Scientist: The target is toxin RelG from Bacillota: MRYNVVFSKTALKQLKKMDNYTKLMLVNWIEKNLGNCEDPRIYGKALKGNLKNQWRYRVGDYRILCNIEDDKLIILVINVGHRREIYK

The starting nanobody, numbered sequentially, is: QVQLQESGGGLVQAGGSLRLSCAASGRTDSIDAMGWFRKAPGKEREFVAAIDSLDVLTYYADSVKGRFAFSRDNAKNTVYLQMNSLKPEDTAVYYCVAQDSGNISLTPQEFYDYWGQGTQVTVSS

Backbone model:
């Protein structure tokens, strides 16, 4: 069973605002490590302790916030941003 | 809703080039991504290339990287697929595709709600 990465419009707009190097680095990381993966939870951590579908990945100073939809085999990228700006 | 019309297919010798066009009409302001799939005889539909409307993601299938180039008109209603160094294995019906669901996944065919009728590309040896 393999997961598909899906980008929210919010995540795409956040990536659009980044410099091209940072955008490409993050997109490449997502596709390499999450694209067509069998286990989306190998990397990262649960965003809240008992909410296993809300997941966070760390790439340098950046964070990738996802909702993992196991019934649909989807990793929905909700937000991407610098660690100092992404948590509210 | 959205209608897609492909053009530019035809017969070409191996090593040659073709440029496919796809014009979108209807509710084109709702399009979040456009791309191309192809169907060869005896094979399932396969992803070729796609781009999102914000120009953040541009994906190519490994089999066409370096040979095919996707581009979009400034008007955002027409996309092109420049196909260079064509091989007999590229023979297929090429479909223009679009999605408007807000959330975007570029490679799985089930994420595309709109499909053109297809244009035949035949590459002879």
């Amino acid at each position: 069973m393999r997961y598909n990465v899906v980008f929210s419009k919010t995540a795409l707009k956040q990536l659009k605002k980044m410099d091209n190097y940072t955008k490409l680095m993050l997109v490449n990381w997502i596709e390499k490590n999450l694209g067509n993966c069998e286990d989306p939870r190998i990397y990262g951590k649960a965003l809240k302790g008992n909410l296993k579908n809300q997941w966070r990945y760390r790439v340098g100073d950046y964070r990738i916030l996802c909702n993992i939809e196991d019934d649909k085999l989807i990793i929905l990228v909700i937000n991407v941003g610098h660690r100092r700006e992404i948590y509210k | 809703q959205v209608q897609l019309q492909e053009s530019g297919g035809g017969l070409v010798q191996a090593g040659g080039s073709l440029r496919l066009s796809c014009a979108a009409s209807g509710r084109t302001d709702s399009i979040d991504a456009m791309g191309w799939f192809r169907k060869a005889p005896g094979k399932e539909r396969e992803f070729v290339a796609a781009i999102d409307s914000l120009d953040v993601l541009t994906y190519y299938a490994d089999s066409v990287k370096g040979r095919f180039a996707f581009s979009r008109d400034n008007a955002k209603n027409t996309v092109y697929l420049q196909m260079n160094s064509l091989k007999p294995e590229d023979t297929a019906v090429y479909y223009c595709v679009a999605q408007d669901s807000g959330n975007i996944s570029l490679t799985p065919q089930e994420f595309y709600d709109y499909w053109g009728q297809g244009t035949q590309v035949t590459v002879s040896s």

Colleague: Every structure here is computed, and each gain, loss or tie is an estimate rather than a measurement.

Scientist: What happens with binder Asp55 to Glu in CDR2 and Gly102 to Thr in CDR3? Asp55 grazes target Lys16 and Lys23, while Gly102 brushes target Phe7 and Lys9.

Colleague: The pair is strongly disfavored by the calculation, so the starting design remains the reference. No reliable binding arrangement emerges, leaving no contacts to explain why.

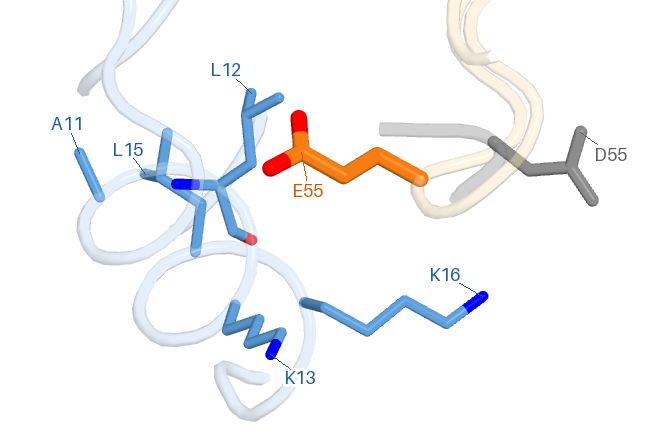
Asp55 to Glu overlaid on the reference near target Leu12 and Lys16, with the old side chain gray, the new one orange and target residues blue. These views use one predicted model apiece and draw its polar contacts as dashes; a bond that most other predictions lack is treated as absent in the text.

Scientist: And Leu57 to Tyr with Gly102 to His? Leu57, in CDR2, rests against target Phe7, Leu12 and Val27.

Colleague: That is predicted to be severely deleterious, again without a dependable placement. Either ring might crowd the interface, but their effects can't be separated.

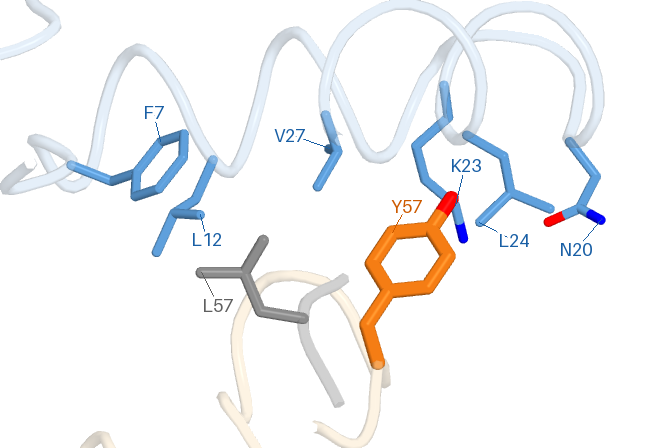
Leu57 to Tyr overlaid on the reference near target Phe7, Leu12 and Val27.

Scientist: Take Leu57 to Val with Tyr59 to Asn. Tyr59, also in CDR2, lies against target Glu31 and hydrogen-bonds to it.

Colleague: The modelled interaction gets weaker. Val57 keeps only target Phe7, and Asn59 hardly reaches Glu31. Binder Asn103 gains target Ser8, while Phe111 loses target Ile74. Both replacements are probably too short.

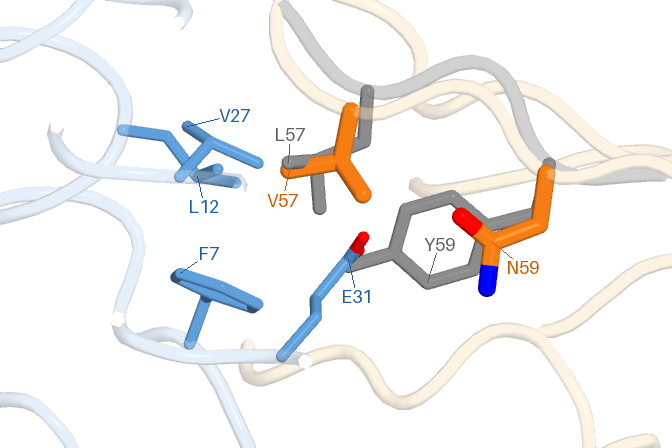
Leu57 to Val and Tyr59 to Asn, with target Phe7, Leu12, Val27 and Glu31.

Scientist: What about Asp52 to Asn in CDR2 and Glu110 to Leu in CDR3? The originals just skim target Leu12 and Asn4, respectively.

Colleague: This design is expected to reduce affinity sharply, and its placement is uncertain. Both edits remove a negative charge, which could matter near a lysine-rich surface, but such faint contacts don't explain the loss.

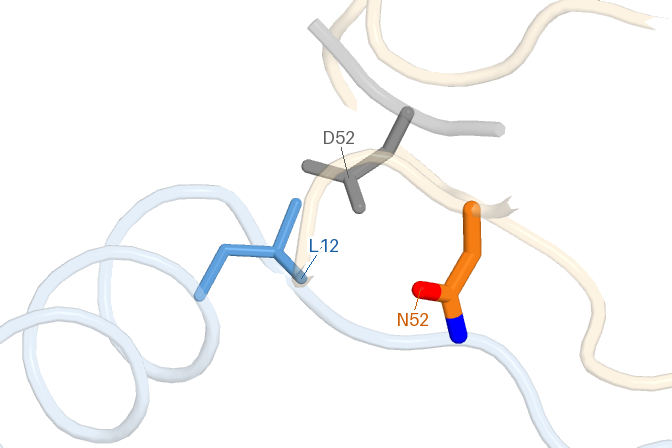
Asp52 to Asn, with target Leu12.

Scientist: Suppose we combine Gly102 to Ala with Phe111 to Val. Phe111, in CDR3, covers target Val6 and Ile74.

Colleague: That is predicted to be neutral, so the reference stays. Ala102 grazes target Lys9, and Val111 makes no lasting contact. Binder Ser101 gains a backbone hydrogen bond to Lys9, while Ser105 loses its bond to target Val5. The changes may offset each other.

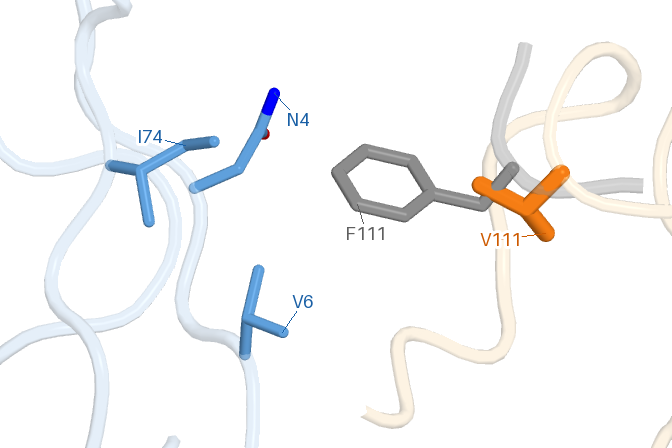
Phe111 to Val, with target Asn4, Val6 and Ile74.

Scientist: How about Asn103 to Glu with Phe111 to Tyr? Asn103, in CDR3, sits against target Val6 and Leu76.

Colleague: The modelled interaction is essentially unchanged. Glu103 keeps Leu76, and Tyr111 keeps Val6. Binder Ile104 picks up target Lys9, and Ser105 trades packing on Val6 for a hydrogen bond to target Asn4. The loop seems to redistribute its contacts.

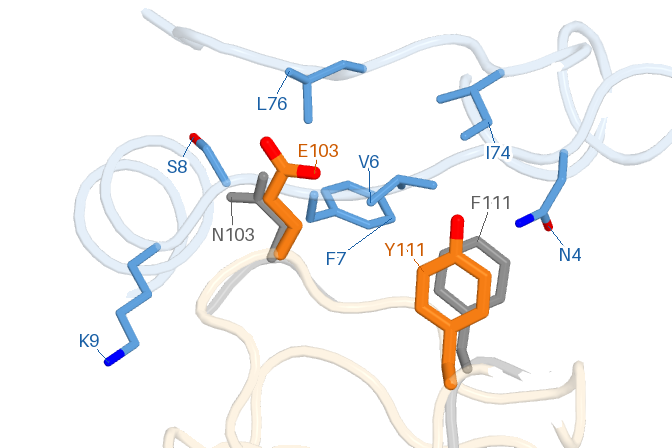
Asn103 to Glu and Phe111 to Tyr, with target Val6, Ile74 and Leu76.

Scientist: In CDR2, consider Asp52 to Arg with Leu54 to Phe. Leu54 touches target Leu12 and Lys13, with a backbone hydrogen bond to Lys16.

Colleague: The calculation favors neither design, although the nanobody binds differently. Arg52 forms a salt bridge with target Glu31. Phe54 nestles among target Phe7, Leu12, Leu15, Lys23 and Val27, its backbone bonding to Lys23. That greasy patch apparently accepts another occupant, but we keep the reference.

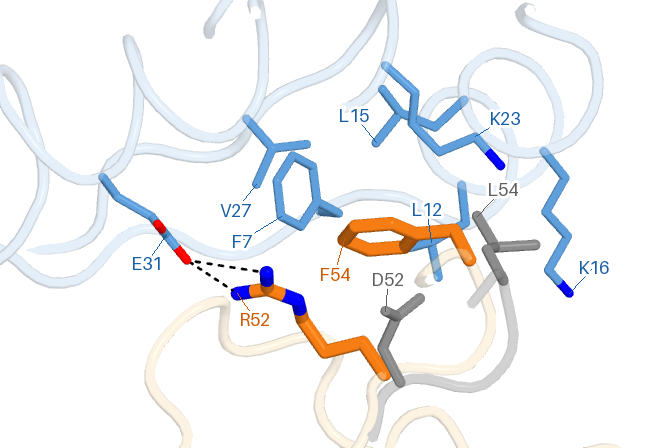
Leu54 to Phe and Asp52 to Arg, with the old binder overlaid on the new arrangement near target Phe7, Leu12 and Glu31.

Scientist: And Phe111 to Tyr alone, at the ring covering target Val6 and Ile74?

Colleague: It is computed to be about neutral. Tyr111 retains Val6 but not Ile74, and binder Ser105 gains a hydrogen bond to target Asn4. Given the valine result too, this position looks tolerant.

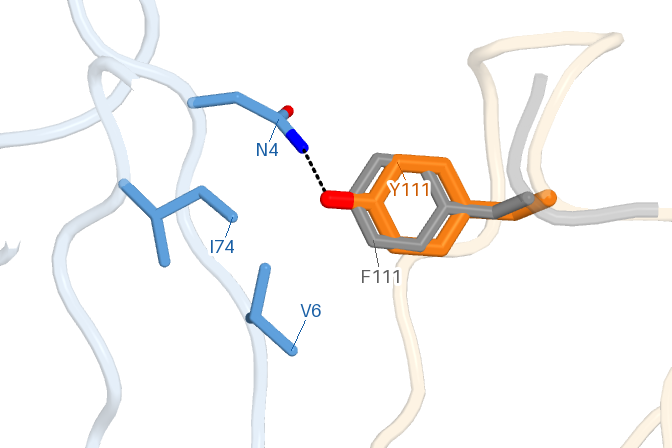
Phe111 to Tyr, with target Asn4, Val6 and Ile74.

Scientist: What does Ser105 to Gln do? This CDR3 serine hydrogen-bonds to the backbone of target Val5 and touches Val6.

Colleague: It is computed to be highly unfavorable. Gln105 still meets Val6, but the hydrogen bond disappears, and binder Phe111 loses both Val6 and Ile74. In this version of the loop, the longer side chain may disturb neighboring packing.

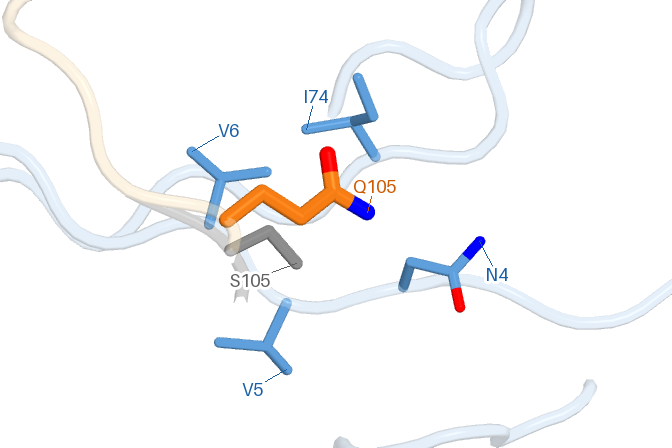
Ser105 to Gln, with target Val5, Val6 and Ile74.

Scientist: Next is Val56 to Lys. This CDR2 valine tucks among target Leu12, Leu15, Lys16 and Lys23.

Colleague: The modelled interaction gets much weaker, with no trustworthy arrangement. A long, positive side chain probably fits poorly in a snug, oily site flanked by lysines.

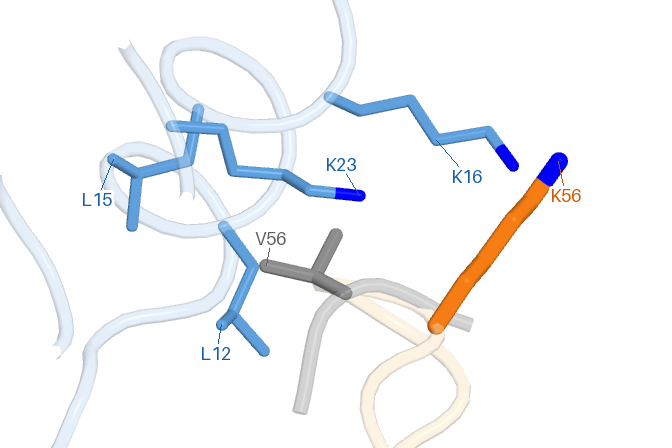
Val56 to Lys overlaid on the reference among target Leu12, Leu15, Lys16 and Lys23.

Scientist: What of Tyr59 to His with Gly102 to Pro, changing the partner of target Glu31 and the glycine beside target Phe7?

Colleague: The calculation heavily disfavors them, and the nanobody shifts. His59 has no steady partner. Pro102 touches target Leu12 and takes over the backbone pairing with Phe7, while binder Ile104 slides to Val5. This slip along the target's strand may be costly, as may losing Glu31.

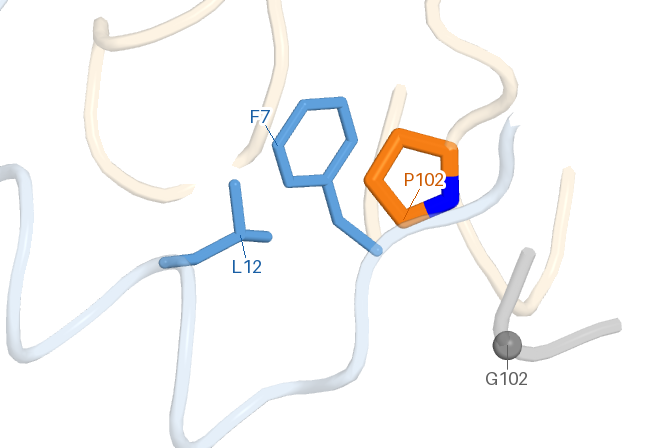
Gly102 to Pro, with the old binder overlaid on the new arrangement near target Phe7 and Leu12.

Scientist: And Asp55 to Asn, where the aspartate grazes target Lys16 and Lys23?

Colleague: Predicted affinity hardly moves. Asn55 brushes only Lys23, and binder Phe111 loses target Ile74. The charge at this peripheral position appears dispensable.

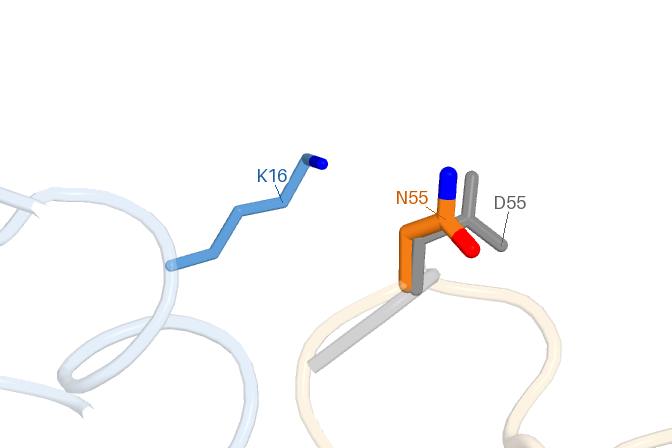
Asp55 to Asn, with target Lys16.

Scientist: How does Val56 to Thr fare in the site between target Leu12, Leu15, Lys16 and Lys23?

Colleague: It is predicted to be neutral, leaving the reference in place. Thr56 keeps most of the packing, hydrogen-bonds to Leu12's backbone and bonds through its own backbone to Lys23. Binder Tyr59 and Glu110 gain target Val27 and Asn4, respectively. Threonine's valine-like shape probably preserves the fit.

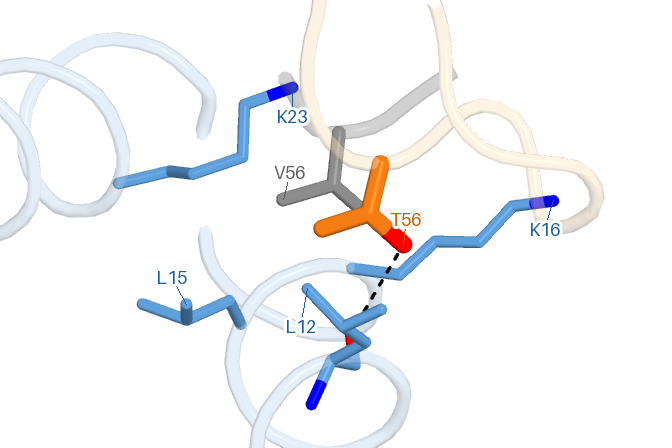
Val56 to Thr, with target Leu12, Leu15, Lys16 and Lys23.

Scientist: Consider Asp32 to Arg with Asn103 to Leu. Asp32, in CDR1, forms a salt bridge with target Lys9, and Asn103 touches target Val6 and Leu76.

Colleague: A large drop in affinity is expected. Arg32 puts positive charge beside Lys9, Leu103 lies on Val6 and Ser8, and binder Phe111 loses target Ile74. Repulsion is a plausible cause, though the leucine may contribute.

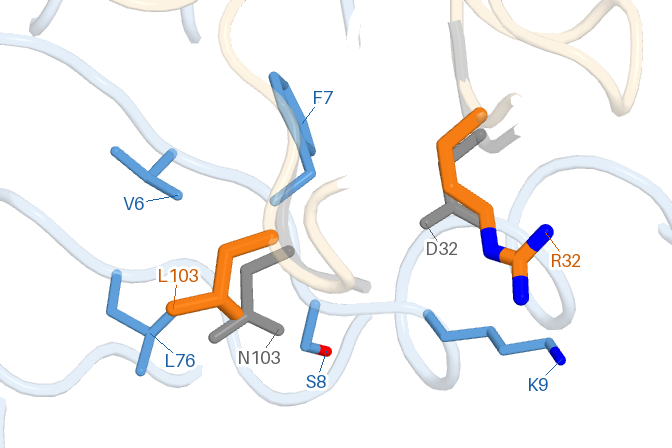
Asn103 to Leu and Asp32 to Arg, with target Val6, Ser8, Lys9 and Leu76.

Scientist: What about Asp32 to Asn with Gly102 to Asp? Both originals are near target Lys9, through a salt bridge and a glancing contact, respectively.

Colleague: This design is favored by the calculation and becomes the reference. Asn32 hydrogen-bonds to Lys9, while Asp102 takes over the salt bridge and pairs with Lys9 backbone to backbone. Together they probably hold the lysine more completely.

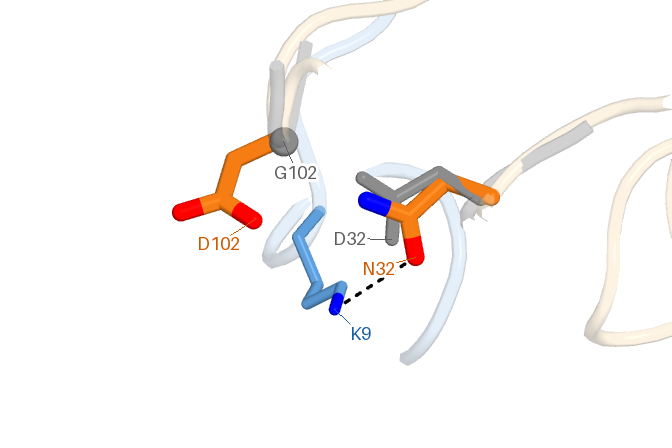
Gly102 to Asp and Asp32 to Asn, with target Lys9.

Scientist: From there, take Leu57 to Phe with Asp102 to Tyr. Leu57 covers target Phe7, Leu12 and Val27, and Asp102 holds target Lys9.

Colleague: The pair is computed to be very unfavorable, with no credible placement. Tyrosine can't supply the salt bridge, and either ring may be too bulky.

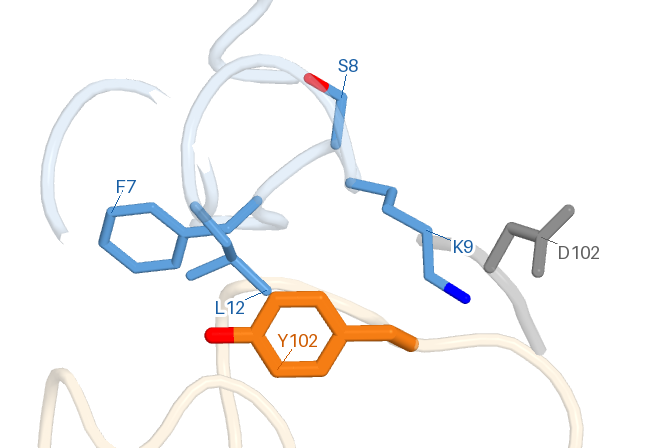
Asp102 to Tyr overlaid on the reference near target Phe7 and Lys9.

Scientist: And Leu57 to Tyr with Tyr59 to Phe, changing that same leucine and the hydrogen-bond partner of target Glu31?

Colleague: That is predicted to be strongly deleterious. Tyr57 keeps target Phe7 and Val27 and bonds to Glu31, but leaves Leu12. Phe59 merely touches Glu31. Despite some gains elsewhere, binder Leu54 loses target Lys13, and Asp102 loses its backbone bond to target Lys9. Relocating the hydroxyl apparently can't make up for the disturbed fit.

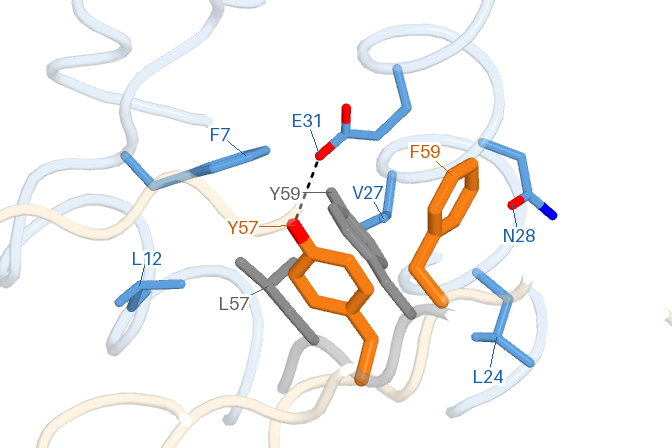
Leu57 to Tyr and Tyr59 to Phe, with target Phe7, Leu12, Val27 and Glu31.

Scientist: What happens with Asn103 to Arg? In the current reference, Asn103 rests on target Leu76.

Colleague: It is expected to enhance affinity, and this design becomes the reference. Arg103 keeps Leu76 and reaches target Glu69 for a salt bridge, which likely outweighs repulsion from nearby Lys72. Binder Asp52 and Ile104 gain packing on target Leu12 and Lys9, respectively, while Phe111 loses target Asn4.

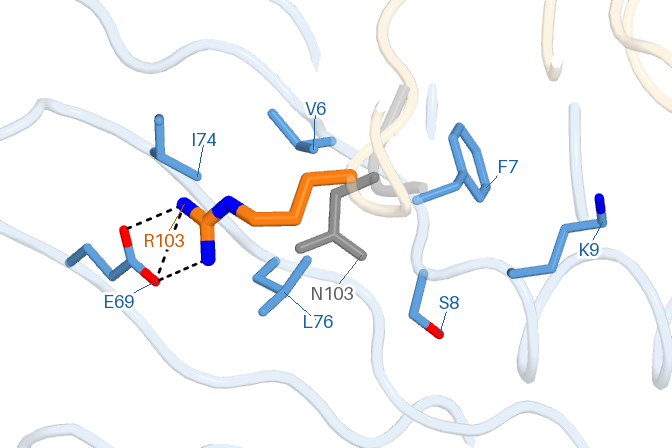
Asn103 to Arg, with target Glu69 and Leu76.

Scientist: How about Ser105 to Gln with Pro108 to Leu? Ser105 bonds to target Val5's backbone and touches Val6, while Pro108, also in CDR3, now has no steady contact.

Colleague: The modelled interaction gets stronger, so both edits are kept. Gln105 stays on Val6 without the hydrogen bond, and Leu108 settles against target Asn4. Glutamine alone was strongly disfavored in the starting design, so Leu108, the intervening edits or both probably change how the loop accommodates it.

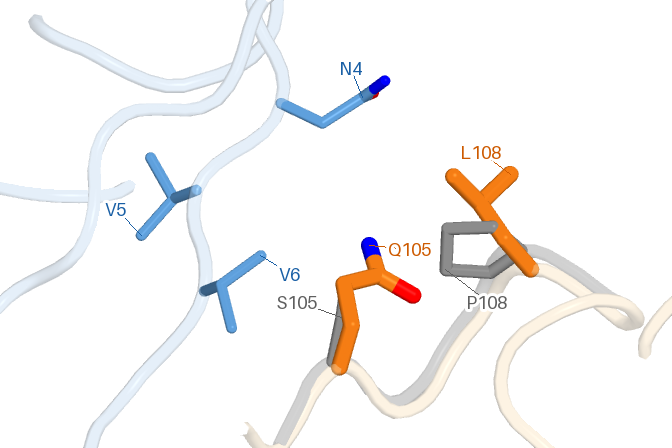
Ser105 to Gln and Pro108 to Leu, with target Asn4, Val5 and Val6.

Scientist: Which design is best overall?

Colleague: That last one, carrying Asn32, Asp102, Arg103, Gln105 and Leu108. It is strongly favored over the start, with a confidently predicted interface. Its sequence is: QVQLQESGGGLVQAGGSLRLSCAASGRTDSINAMGWFRKAPGKEREFVAAIDSLDVLTYYADSVKGRFAFSRDNAKNTVYLQMNSLKPEDTAVYYCVAQDSDRIQLTLQEFYDYWGQGTQVTVSS

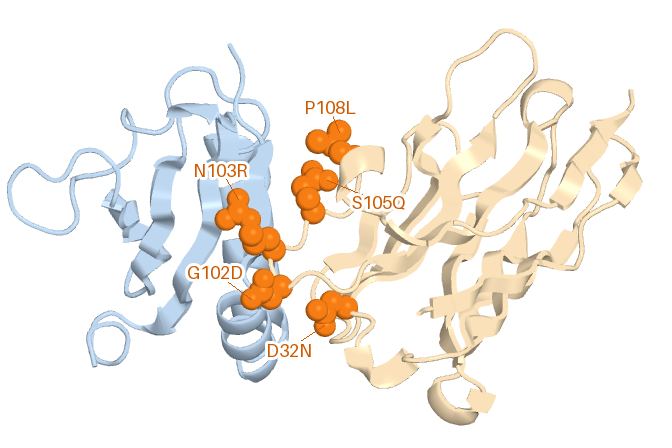
The whole final complex, with the target pale blue, the binder pale orange and side chains differing from the start as orange spheres.

Scientist: So what does this target want from a binder?

Colleague: The predictions favor compact CDR2 side chains on the hydrophobic patch around target Phe7, Leu12, Leu15 and Val27: Leu54, valine or threonine at 56, and Leu57, with Tyr59 reaching target Glu31.

In CDR3, they favor Ile104 pairing its backbone with target Phe7, and Arg103 spanning target Leu76 to Glu69. Asn32 and Asp102 together suit target Lys9, although only their hydrogen bonds, and not the salt bridge, persist in the final model. Gln105 with Leu108 suits target Val6 and Asn4 in this setting, while binder positions 55 and 111 allow some variation.

The predictions argue against lysine at binder position 56 and glutamine alone at 105 in the starting loop. Arginine at 32, rings at 57 or 102, and replacing Leu57 or Tyr59 with shorter residues also look risky, though that evidence comes only from paired edits.